Binder substitutions against a nicotinamide-nucleotide adenylyltransferase

A cysteine, the only one in the site, sits on a helix of the target, nicotinamide-nucleotide adenylyltransferase from the Patescibacteria group. The site also takes in a strand, loops and several charged side chains, and the design facing it is a 74-residue helical minibinder. All structures and binding outcomes here come from computation, not from experiment.

Target sequence: MYKNALFIGRFQPFHNGHLYILQKCLELAERVVILVAKAEAQGEENDPWGVSDRKRMVCEAIRQIGVEKRVTHIFSCPDYPSDKKWLSEVKKRVGAFDVVVSNNEWTLGVFRNAGYTVVESGLHNREELEGVKVRKLMREGKVQWRERVPREIVKLFDNNDIEMIRS

Starting binder sequence: MEELLTFFATEENLIRAAKILKKNGGDFDKAHKAAKEEKDEILVDIIDNLKFAYDNGVFTDENREKILELAEKV

The predicted pose of the binder on its target:
Amino acid sequence: MYKNALFIGRFQPFHNGHLYILQKCLELAERVVILVAKAEAQGEENDPWGVSDRKRMVCEAIRQIGVEKRVTHIFSCPDYPSDKKWLSEVKKRVGAFDVVVSNNEWTLGVFRNAGYTVVESGLHNREELEGVKVRKLMREGKVQWRERVPREIVKLFDNNDIEMIRS
Amino acid sequence: MEELLTFFATEENLIRAAKILKKNGGDFDKAHKAAKEEKDEILVDIIDNLKFAYDNGVFTDENREKILELAEKV
Repeated sequence: MYKNALFIGRFQPFHNGHLYILQKCLELAERVVILVAKAEAQGEENDPWGVSDRKRMVCEAIRQIGVEKRVTHIFSCPDYPSDKKWLSEVKKRVGAFDVVVSNNEWTLGVFRNAGYTVVESGLHNREELEGVKVRKLMREGKVQWRERVPREIVKLFDNNDIEMIRS
Repeated sequence: MEELLTFFATEENLIRAAKILKKNGGDFDKAHKAAKEEKDEILVDIIDNLKFAYDNGVFTDENREKILELAEKV
């Protein structure tokens, strides 16, 4: 059992694939640190929600599965052109971690090449593909996106706490 | 201290967060606003984490007093 797992994602939006990975992190480690990647992005086709909205989604996912005592550290980090600079900025923010859990090939590569322990969670790039599908369903006005997103996050959209995207 | 560090940040960043929190009377919302006005996104995240832990009963008034004591160290 690791002490601290690092879970990195964009969360555009936080979907059930992310919830599955979070639960896997909690099976591997006593605590989970969450990093919201590409913190600067918002209002774009593939990155519609700003970092504040995405952190709120993460908090509701934590609350939904009742793990507030094990997941109390949520940080954000912008992208950088250099892998080395990006890693340095992540380390500056997140403190101690023992394992990185991801299905993003670039993330796994950066940490593996720097000598960190990594665990690939699920199928290659599955998290990114699910995000694309959720956003597509939202833009098409199809209610099926709701089945792919944690219920407490669906409520954020229904209550207009976070703005829905449309084509 | 080590448990607290594991929860929130590097020791350096935790001391910075303690100082801004103390400067704002221990009020998380005021400290958040101050960090945001300084464009210090790391402090914004730390203050948000402390408030999240506090609101969920993970971070107590006693823990907040201990954090504020860190502001006196350096």

Every substitution is made in the binder and judged against the current lead, which at first is the starting design.

Round 1. If the F8A/N49G variant were made, would it lose grip on the target? Prediction: Yes, its grip would loosen. In helix 4, N49 rests against target H73 and I74 and hydrogen-bonds to the I74 backbone, whereas glycine makes only a backbone bond to H73. In helix 1, position 8 trades its backbone bond to target H73 for a graze of G95. The binder also shifts, and neither substitution can be blamed alone.

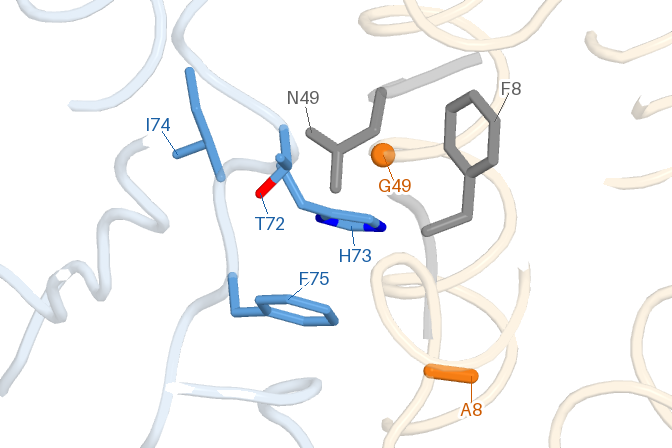
F8A/N49G near target T72, H73, I74 and F75, with old side chains gray, new ones orange and target residues blue. Each close-up shows one of several predicted models, with close polar atoms joined by dashes; only those that persist from model to model count as bonds in the text.

Round 2. Is the N49L variant predicted to strengthen or weaken binding? Prediction: It weakens binding greatly. No reliable bound arrangement emerges. Leucine is close to asparagine in size, but its side chain cannot hydrogen-bond to the backbone of target I74, which suggests that the amide matters.

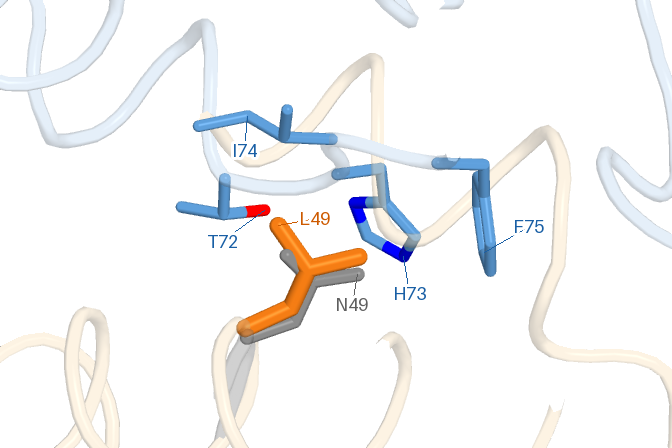
N49L laid onto the earlier design's pose, beside target T72, H73, I74 and F75.

Round 3. What does A9G do to binding? Prediction: It enhances binding, and the variant becomes the current lead. In this loop alanine only brushes target H73, while glycine also brushes R93 through A96. Binder T6 gains contact with target R31 and a backbone bond to T72, and binder F7 moves from target R31 and H73 to T72. Glycine's flexibility may let helix 1 settle differently.

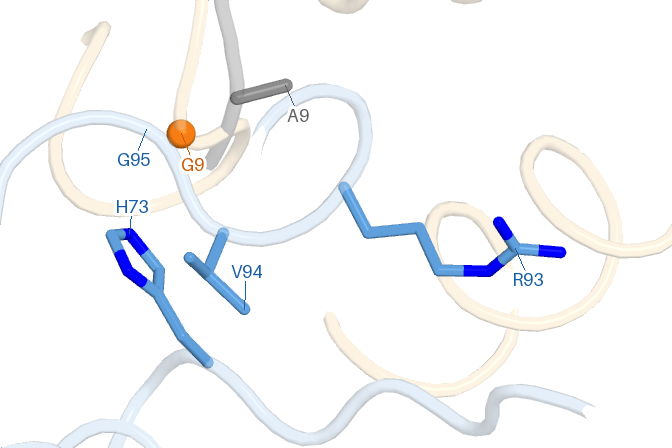
A9G beside target H73, R93, V94 and G95.

Round 4. If the D45N variant were made, would it lose grip? Prediction: Yes, its grip would loosen sharply. D45 in helix 4 forms a salt bridge with target K55, lies against F75 and hydrogen-bonds to both the backbone and side chain of S76. With asparagine, the binder cannot be placed with confidence. The two residues are similarly shaped, so the lost charge is a likely cause.

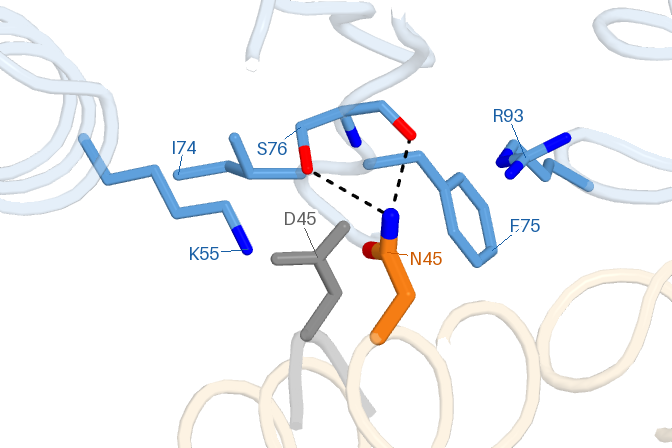
D45N with target K55, I74, F75, S76 and R93.

Round 5. Is T6K predicted to strengthen or weaken binding? Prediction: It strengthens binding and joins A9G in the current lead. Like threonine, lysine at this helix 1 position touches target R31 and makes backbone bonds to T72 and H73. It also brings a positive charge near that arginine, normally a drawback, so the contacts do not explain the gain.

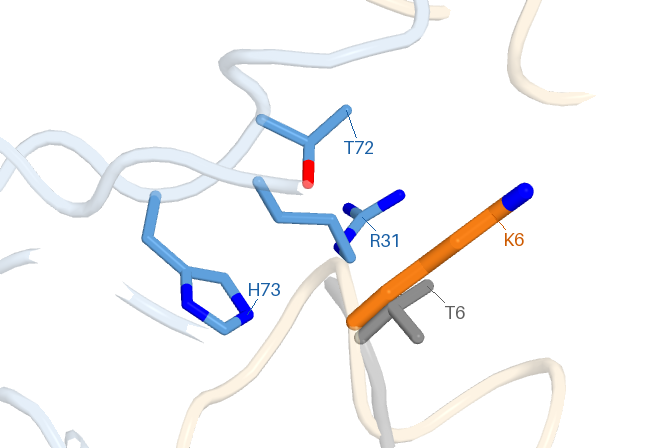
T6K beside target R31, T72 and H73.

Round 6. What does I42E/N56W do to binding? Prediction: It severely impairs binding. Both positions lie in helix 4. I42 leans on target K92 and R93; glutamate keeps R93 and forms a salt bridge with it, but sits near the like charge of target E89. Tryptophan extends position 56 from target E68 to C59 and I62, while binder K6 and F7 lose contacts. Repulsion, added bulk or both could be responsible.

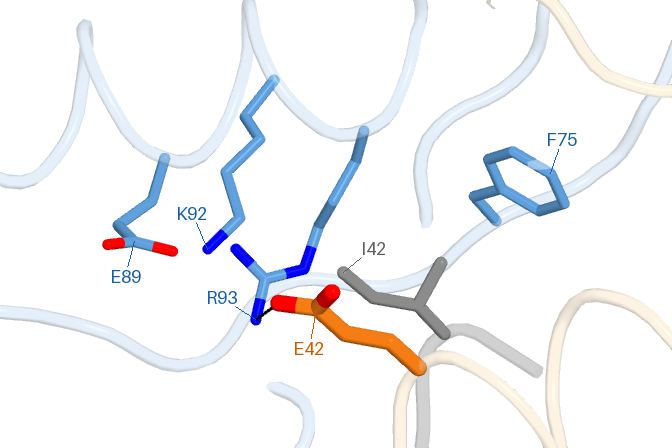
I42E among target F75, E89, K92 and R93.

Round 7. If the F52Q variant were made, would it lose grip? Prediction: Yes, its grip would loosen. The F52 ring in helix 4 covers target C59, I62 and E68, but glutamine reaches only C59. A polar side chain probably suits this largely nonpolar patch less well.

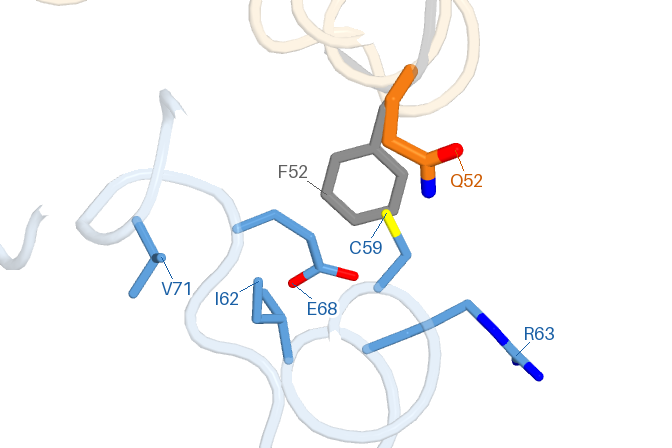
F52Q facing target C59, I62, R63, E68 and V71.

Round 8. Is F8A/N56S predicted to strengthen or weaken binding? Prediction: It strengthens binding, and both substitutions enter the current lead. Position 8 gives up only a faint contact with target F75, and serine, like asparagine, rests on target E68. Binder F52 gains target R63, and binder N13 moves its hydrogen bond from the backbone of target R93 to that of K92. Binder K6 and I42 lose target H73 and K92, respectively. Smaller side chains may ease the fit, but neither earns the credit alone.

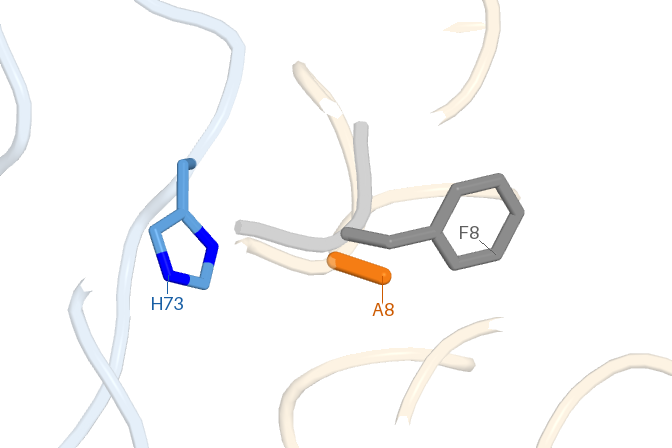
F8A beside target H73.

Round 9. What does F7I do to binding? Prediction: It greatly impairs binding. In helix 1, F7 lies against target T72, whereas isoleucine makes a backbone bond to H73 instead. The backbone bond from binder K6 likewise moves from target T72 to H73. The ring may help align this helix along the strand.

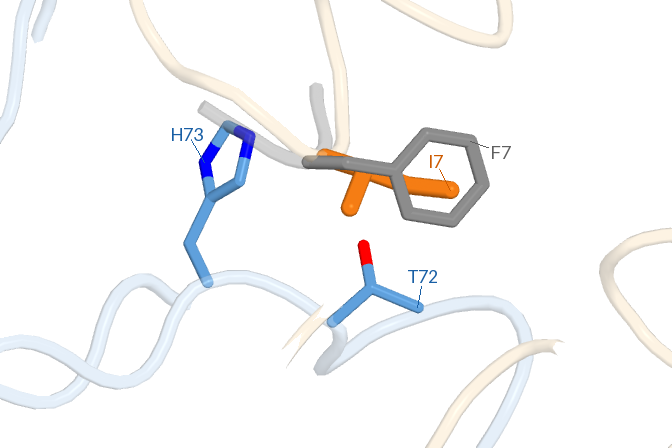
F7I beside target T72 and H73.

Round 10. If the A8F/N49S variant were made, would it lose grip? Prediction: Yes, its grip would loosen. Serine still touches target H73 and bonds to the I74 backbone, but loses asparagine's hydrogen bond to H73 and its packing against I74. The restored F8 merely skims the target, and binder N13 returns to target R93. Either substitution could contribute.

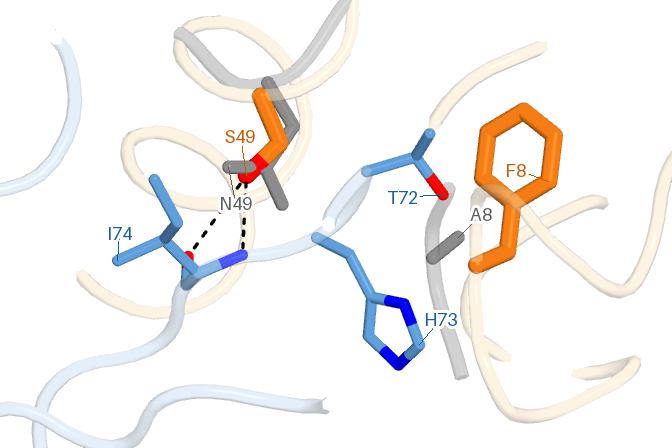
A8F/N49S near target T72, H73 and I74.

Round 11. Is F52L predicted to strengthen or weaken binding? Prediction: It weakens binding greatly. Phenylalanine spans target C59, I62, R63 and E68, while leucine meets only K55 and C59. Binder F7 and N49 also lose packing against the target strand. Taken with F52Q, this suggests that the patch needs the ring's breadth, and that hydrophobicity alone falls short.

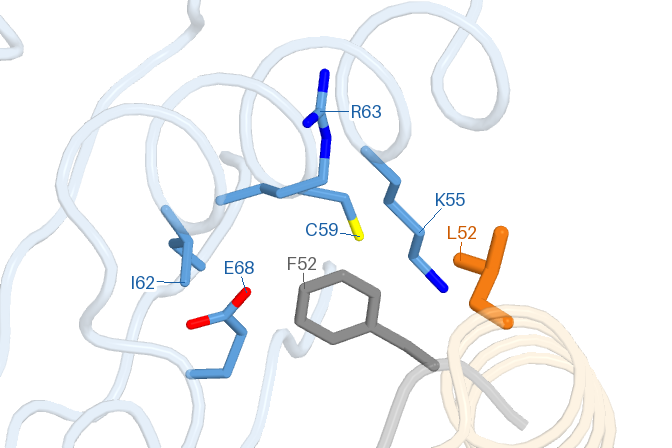
F52L with target K55, C59, I62, R63 and E68.

Round 12. What does T10D do to binding? Prediction: It impairs binding. Loop residue T10 grazes target K92 and G95. Aspartate grazes only K92 and forms no salt bridge, despite the opposite charges. Such faint contacts leave the decline unexplained.

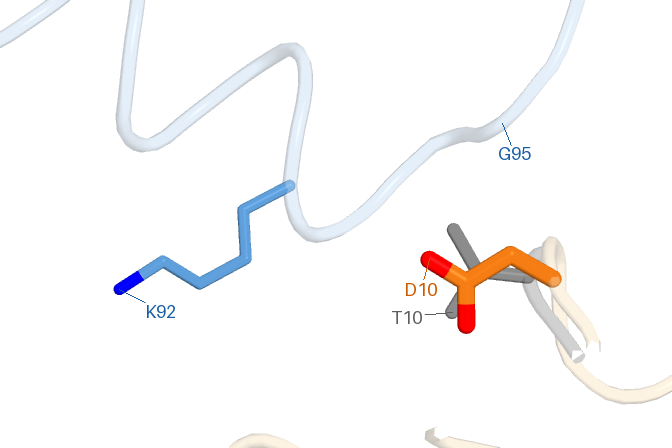
T10D near target K92 and G95.

Round 13. If the V58L variant were made, would it lose grip? Prediction: Yes, its grip would loosen. Both side chains nestle against target E68 and K69 from a binder loop. Farther away, binder K6 and F7 lose their contacts with target T72, and binder N13 loses its bond to target K92. The longer leucine may nudge the whole binder.

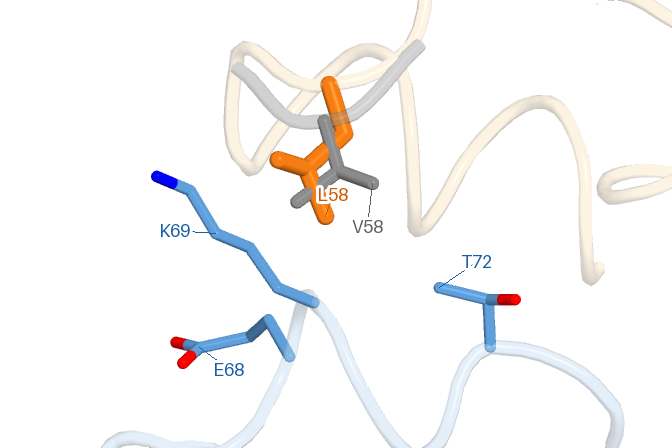
V58L beside target E68, K69 and T72.

Round 14. Is D45L/S56N predicted to strengthen or weaken binding? Prediction: It weakens binding severely. No dependable complex is found, so the contact of position 56 with target E68 cannot be compared. Leucine can reproduce neither aspartate's salt bridge to target K55 nor its hydrogen bonds to S76. The D45N result makes position 45 the likelier cause, though this pair does not isolate it.

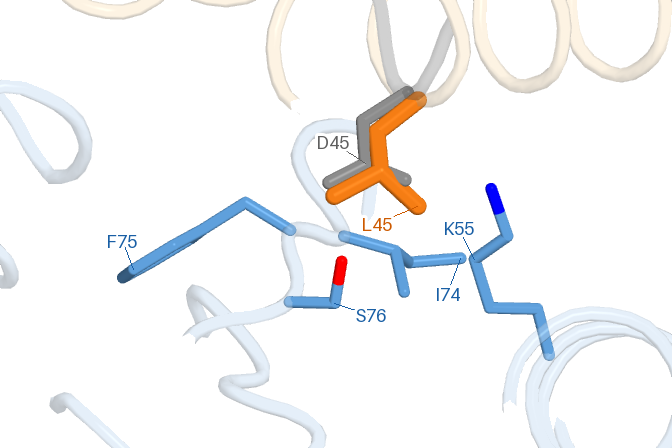
D45L laid onto the earlier design's pose, with target K55, I74, F75 and S76.

Round 15. What does L5F/S56N do to binding? Prediction: It impairs binding. L5 in helix 1 has no lasting target contact, while phenylalanine there makes a backbone bond to target H73, as binder K6 now does too. Position 56 stays against target E68, and binder I42 regains target K92. These added contacts neither explain the loss nor single out a substitution.

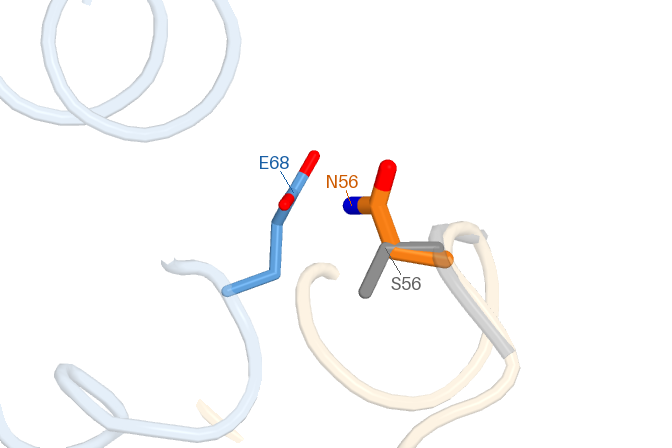
S56N beside target E68.

Round 16. If the T10S variant were made, would it lose grip? Prediction: Yes, its grip would loosen. Serine loses threonine's light touch on target K92 and G95. The backbone bond from binder K6 switches from target T72 to H73, and binder I42 regains target K92. Since aspartate also fares worse here, threonine's branched side chain may help shape the loop.

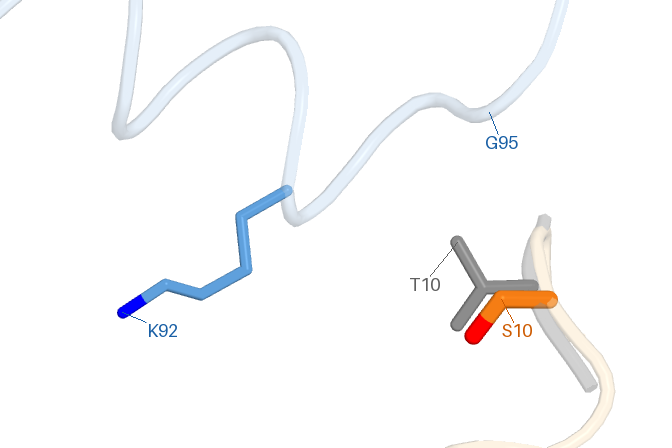
T10S near target K92 and G95.

The best design overall is the lead from round 8, carrying T6K/F8A/A9G/N56S. It is predicted to bind far better than the starting design, and its interface is modelled with confidence.

Final binder sequence: MEELLKFAGTEENLIRAAKILKKNGGDFDKAHKAAKEEKDEILVDIIDNLKFAYDSGVFTDENREKILELAEKV

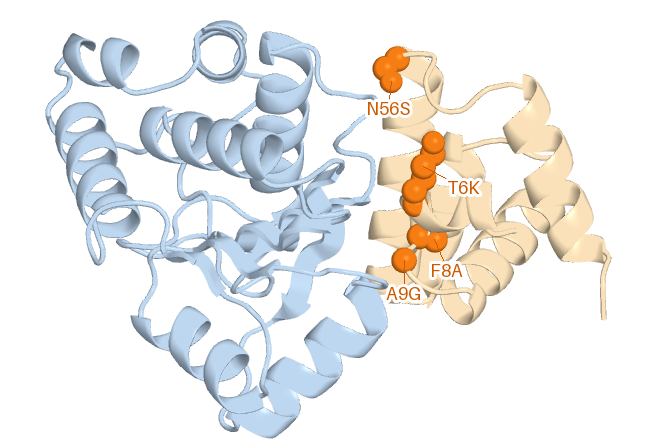
The whole final complex, with the target pale blue, the binder pale orange and side chains that differ from the start as orange spheres.

The predictions favor a binder anchored by helix 4. It offers aspartate at 45 to target K55 and S76, asparagine at 49 to target H73 and I74, and a phenylalanine ring at 52 to the patch around target C59 and I62. Binder D48 adds a salt bridge to target K55, and binder N13 bonds to the backbone of target K92, though neither is varied here. At the edges, the favored design sets F7 against target T72, I42 against target R93 and V58 against target E68 and K69.

The predictions also favor lysine at binder position 6, glycine at 9, threonine at 10 and, as a pair, alanine at 8 with serine at 56. They argue against removing the charge at 45, the amide at 49 or the rings at 7 and 52, and against assuming that a conservative substitution such as V58L or T10S is harmless.